The target was SAMN02927930_00667, a UPF0102 family protein from Idiomarinaceae. Its binding site combined a short helical region, a stretch of strand near the C-terminus and the loops adjoining them, and the starting design was an 82-residue helical minibinder. All structures and effects on binding described here were computed from predicted models of the interface, and none was measured.

Target sequence: MSRKTTGNAGEQAARRLLEQHGLQHVQSNYRCDLGEIDLIMRDHHHWVFVEVKSRDNEVFAHILEQITAAQCQRIRRCAQFFLMEHQLNEHTTALRFDVVTVVNSTQQAQWLQDAF

Starting binder sequence: SEEQRAAVREIKEELKRVLKIVAFVRKQYPEDDPKSERLRAVYDKAEAALKEVQSLRPEDVDVAERRRQIEELKKEFKEALQ

In the starting model, helix 1 of the binder spanned the site. Its R17 lay against target A69 and C72, its I21 against target I63, L64 and I67, and its F24 along the target strand at Q110, W111 and L112. Binder K20 paired with target D114, while binder V25 and Q28 met target F60. From helix 3, binder K74, F77, K78 and L81 covered the target segment running from F60 to E65. Each variant was made from the best design so far, termed the parent, and was compared with it.

V25W, in helix 1, produced a large predicted loss of affinity. The valine had rested against target F60, whereas the tryptophan variant could not be placed on the target with confidence. An indole is far bigger than a valine side chain, and the space beside F60 was probably too small for it.

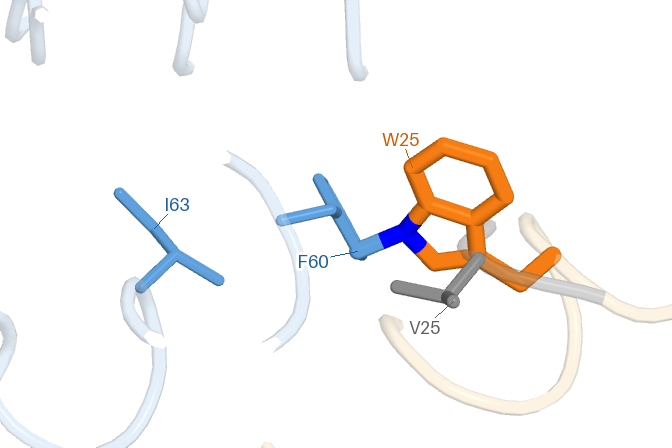
The binder edit V25W is shown beside target F60 and I63, with the old side chain in gray, the new one in orange and the target residues in blue. Throughout, dashed lines are the polar contacts of just the one model drawn; only those that persist from model to model count as bonds in the text.

With K20W, also in helix 1, predicted affinity decreased sharply. The lysine had formed a salt bridge with target D114, donated a hydrogen bond to that residue's backbone and leaned on target A115. No reliable complex emerged with tryptophan. A bulky, neutral ring cannot pair with aspartate as lysine does, which may account for the loss.

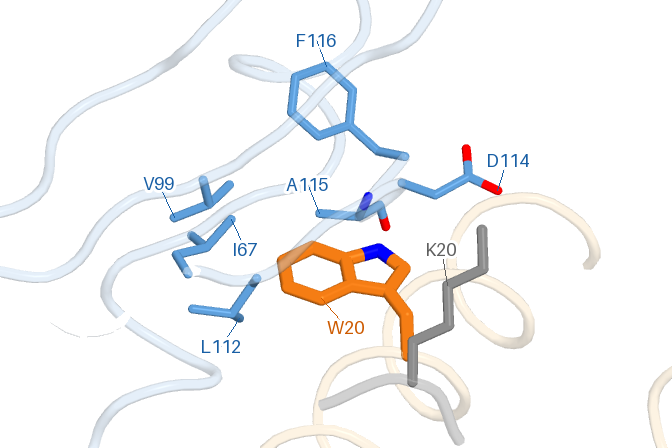
The binder edit K20W is shown with nearby target residues, including L112, D114, A115 and F116.

The loop edit Y29N led to a predicted loss. Binder Y29, just beyond helix 1, had only grazed target F60, yet the binding mode became uncertain with asparagine in its place. So marginal a contact did not readily explain the result.

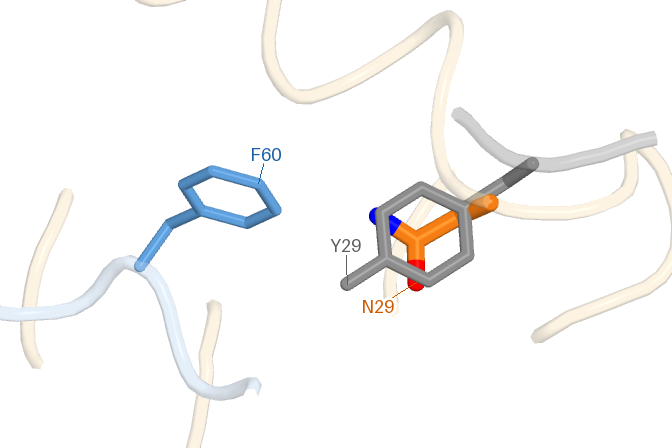
The binder edit Y29N appears next to target F60.

R17S lowered predicted affinity. In the parent, this helix 1 arginine reached across to target A69 and C72, but the serine variant gave no dependable arrangement of the two chains. Serine was presumably too short to cover that part of the target's helical surface.

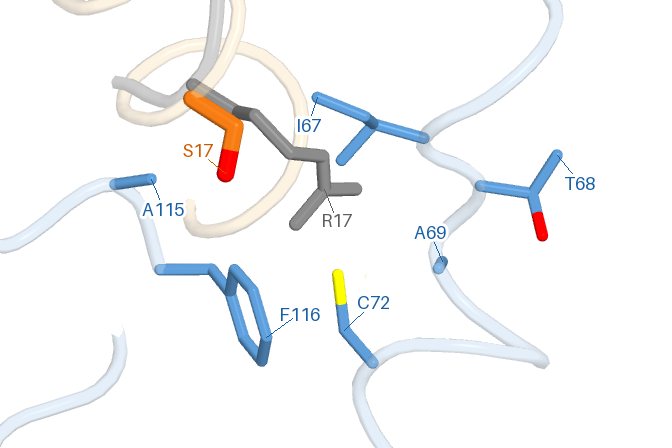
The binder edit R17S is drawn with target residues including I67, T68, A69 and C72.

For I21W, the outcome was a large decrease in predicted affinity. The isoleucine had sat in the middle of the binding face of helix 1, against the aliphatic cluster of target I63, L64 and I67. The variant's position on the target was unresolved. Although tryptophan is hydrophobic, its broad, rigid ring was probably the wrong shape for this cluster.

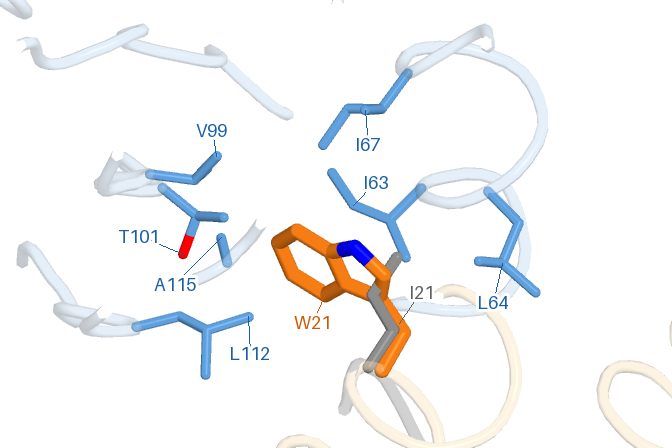
The binder edit I21W is shown among target residues including I63, L64, I67 and L112.

Y29I left predicted affinity essentially unchanged, and the parent was retained. The tyrosine's faint contact with target F60 gave way to an isoleucine with no persistent partner, while binder Q28 gained contact with target Q110 and binder L81 with target A61. Taken with Y29N, this suggested that the position tolerated a sizeable nonpolar residue better than a small polar one, perhaps for reasons internal to the binder.

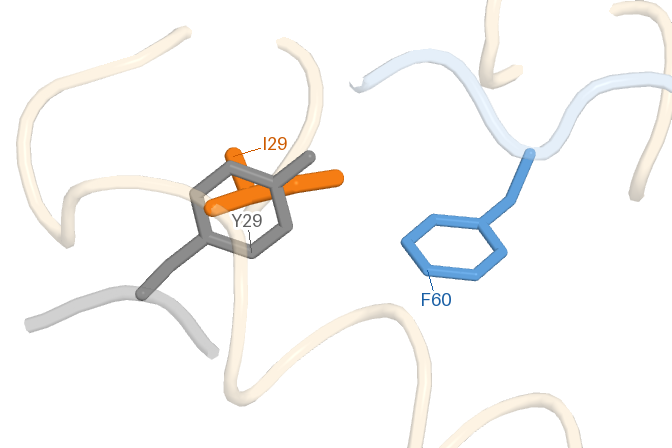
The binder edit Y29I appears next to target F60.

E14I, earlier in helix 1, resulted in a predicted loss. The glutamate had only brushed target A69, and the isoleucine found no lasting contact. Nearby, binder R17 shifted from target A69 to T68, while binder Q28 picked up target Q110 and binder F77 picked up target F60. These rearrangements offered no clear cause, although a β-branched hydrophobic residue may be a poor replacement for glutamate at the edge of a helical interface.

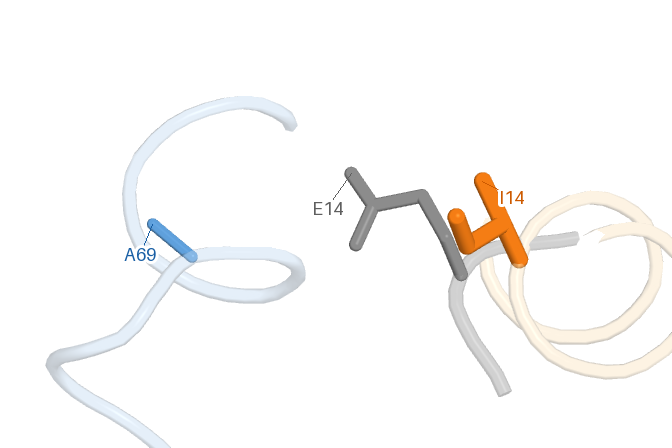
The binder edit E14I is shown with target A69.

The loop edit P58A made no appreciable difference to predicted affinity and was not carried forward. Neither proline nor alanine engaged the target consistently, as would be expected of a binder position outside the interface.

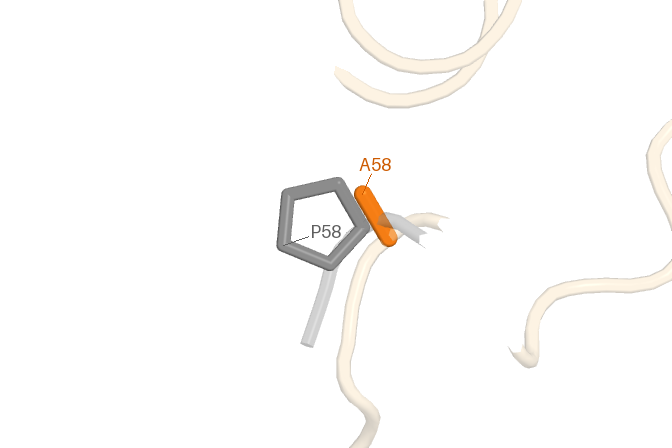
The binder edit P58A is shown alone, with no target residue close enough to be drawn.

I21P caused a steep decrease in predicted affinity. The edit removed the side chain that had nestled against target I63, L64 and I67, and no trustworthy model of the complex was obtained. Proline lacks the amide hydrogen needed for helical hydrogen bonding, so it may also have distorted helix 1 where it crossed the site.

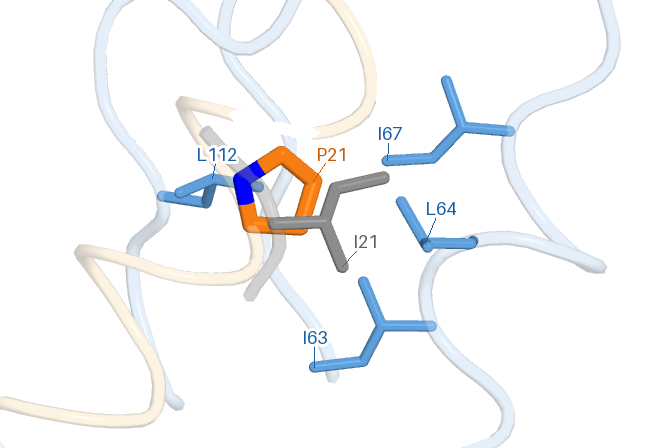
The binder edit I21P is drawn with target I63, L64, I67 and L112.

The V25F variant showed a large predicted loss. Where valine had fitted against target F60, phenylalanine left the docking of the binder in doubt. Both aromatic replacements at this position had thus fared similarly, strengthening the inference that room beside F60 was limited.

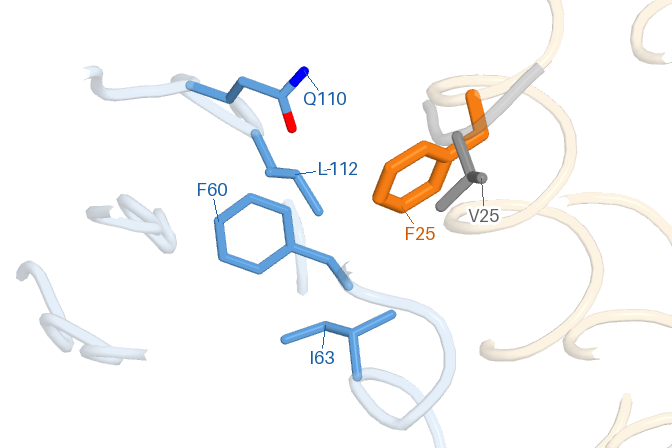
The binder edit V25F is shown beside target F60, I63, Q110 and L112.

In helix 3, K74Y decreased predicted affinity. The lysine had lain against target L64, a contact that its methylene chain is suited to make. The tyrosine variant was modelled too uncertainly for new contacts to be assigned, but a rigid ring may have been harder to accommodate there.

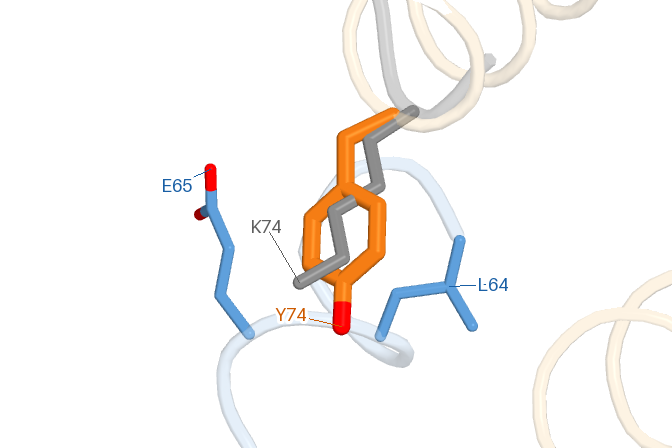
The binder edit K74Y appears with target L64 and E65.

K74M, at the same position, gave a predicted loss. Methionine might have been expected to preserve the contact with target L64, yet no well-defined complex resulted. Because a flexible chain and an aromatic ring had both fallen short, rigidity alone was an insufficient explanation, and the charge or polarity of lysine may have mattered in a way the contacts did not reveal.

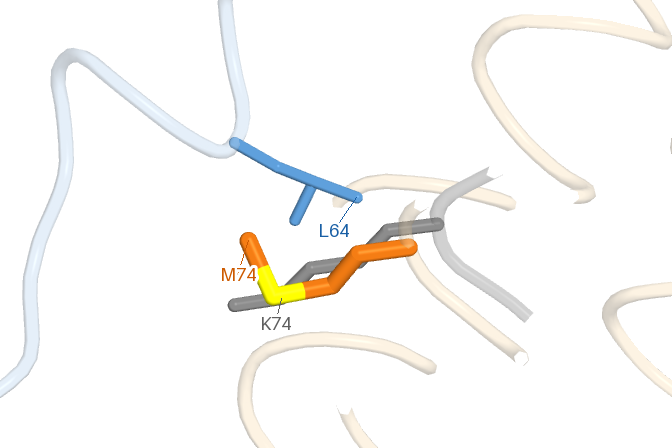
The binder edit K74M appears with target L64.

With F77L, predicted affinity decreased. This helix 3 phenylalanine had covered target A61, I63 and L64, and the leucine variant could not be positioned reliably. Since leucine preserves hydrophobic character, the loss suggested that the patch called for the greater area or flat shape of the ring.

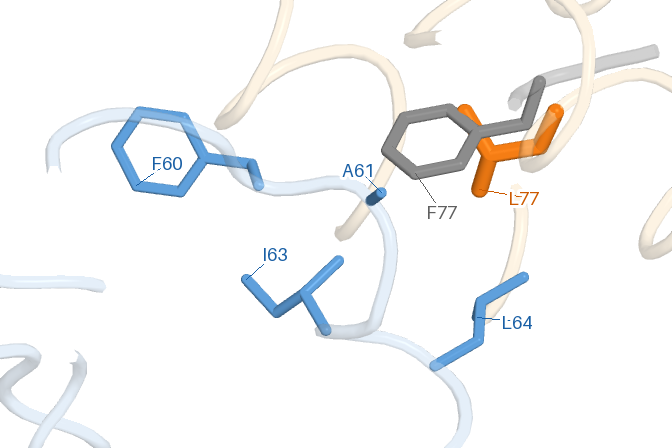
The binder edit F77L is shown against target F60, A61, I63 and L64.

The neighbouring edit K78L brought a large predicted loss. The lysine had touched target A61 and formed a salt bridge with target E65, whereas leucine yielded no convincing bound state. Removing the positive partner of E65 was the most plausible cause, since a nonpolar side chain offers nothing comparable to a carboxylate.

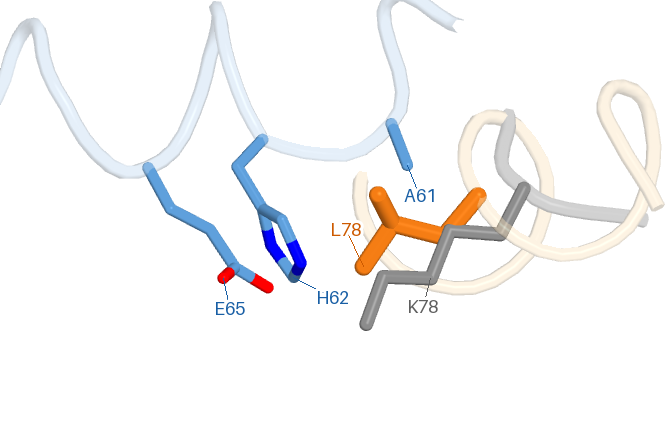
The binder edit K78L is drawn with target A61, H62 and E65.

F24S, in helix 1, produced a predicted gain, and this variant became the parent. The phenylalanine had stretched along target Q110, W111 and L112, while the much smaller serine sat against target L112 and A115. Contacts also changed elsewhere on the helix. Binder R17 gained hydrogen bonds to the backbone of target L64 and I67, and exchanged its contact with target C72 for one with T68. Binder K20 lost its hydrogen bond to the target D114 backbone, and binder I21 drew away from target I63. Removing the ring seemed to have let helix 1 settle differently, so the benefit may have come from the seating of the whole helix more than from the serine's own contacts.

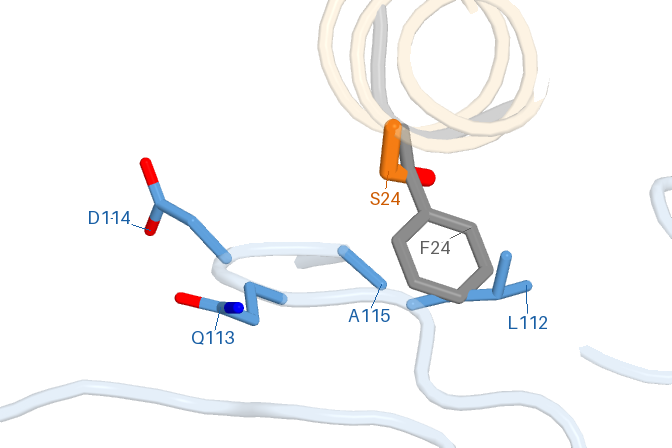
The binder edit F24S is shown with target L112, Q113, D114 and A115, with the old binder superposed on the new pose.

Q28R, made in the F24S background, reduced predicted affinity. In this parent, the glutamine at the end of helix 1 lay against target F60 and L112 and was hydrogen-bonded to the backbone of target W111. Arginine kept the packing but lost the hydrogen bond. The glutamine amide therefore appeared to offer a match to the target strand that a longer, charged side chain could not reproduce.

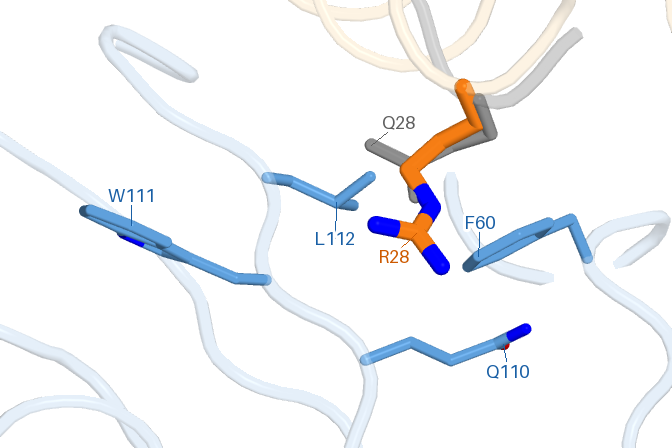
The binder edit Q28R appears beside target F60, Q110, W111 and L112.

With I21M, predicted affinity increased, and the edit was carried forward alongside F24S. Isoleucine had been touching target L64 and I67. Methionine kept these partners and extended to target I63 and A115, and its backbone formed a hydrogen bond with that of A115. In helix 3, binder L81 gained contact with target A61 as binder K74 parted from target L64. An unbranched, flexible chain could plausibly follow the contours of this hydrophobic cluster, avoiding both the bulk of tryptophan and the helical disruption of proline.

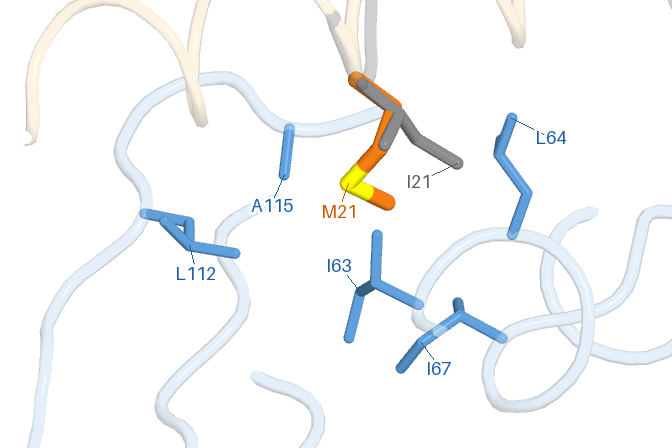
The binder edit I21M is shown among target I63, L64, I67, L112 and A115.

R17L had little effect on predicted affinity, so the parent was kept. Leucine gave up the arginine's hydrogen bonds to the backbone of target L64 and I67, but it maintained contact with target T68, A69 and C72 and also packed against L64. Meanwhile, binder S24 gained a hydrogen bond to the target Q113 backbone and left target L112, and binder M21 lost touch with target I67. Set beside R17S, which was made in an earlier parent, this result suggested that covering the helical surface mattered more here than carrying a positive charge.

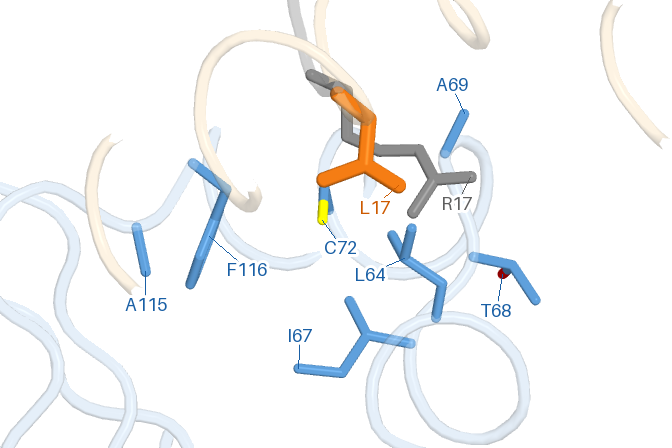
The binder edit R17L is drawn with target residues including L64, I67, T68, A69 and C72.

The best design overall was I21M/F24S, which showed a large predicted gain over the starting binder and had a confidently modelled interface.

Final binder sequence: SEEQRAAVREIKEELKRVLKMVASVRKQYPEDDPKSERLRAVYDKAEAALKEVQSLRPEDVDVAERRRQIEELKKEFKEALQ

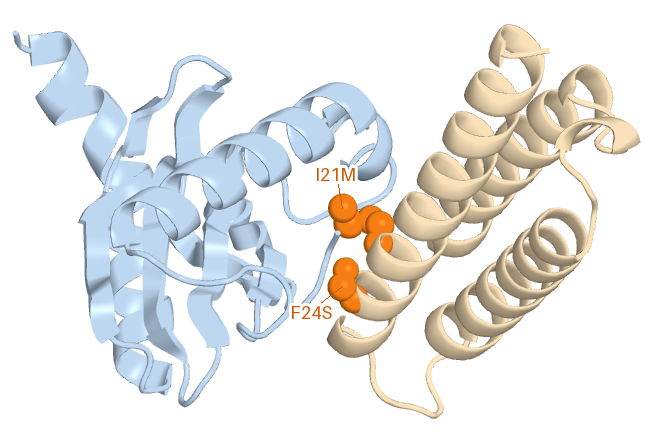
The whole final complex is shown with the target in pale blue, the binder in pale orange and the side chains changed by I21M/F24S as orange spheres.

Taken together, the predictions favored a binder with a closely fitted hydrophobic centre. Flexible methionine at binder position 21 and aromatic phenylalanine at 77 covered target I63 and L64, with the methionine also reaching target I67 and A115. A compact valine at binder position 25 and leucine at 81 met target F60, and a small serine at binder position 24 was preferred to phenylalanine beside target L112. Around this centre, the models favored lysines at binder positions 20 and 78 to pair with target D114 and E65, and glutamine at 28 to hydrogen-bond with the target W111 backbone. Binder position 17 accepted arginine or leucine, each large enough to reach target T68, A69 and C72.

The changes to avoid in the binder, by the same predictions, were aromatic residues at 25, tryptophan or proline at 21, leucine at 77, serine at 17, arginine at 28 and hydrophobic replacements for the salt-bridging lysines. Even at the margins, isoleucine at 14, asparagine at 29 and tyrosine or methionine at 74 were disfavored. Added hydrophobic bulk was thus no general route to higher predicted affinity, and the models instead favored side chains sized to their local space, with the surrounding charge pairs left intact.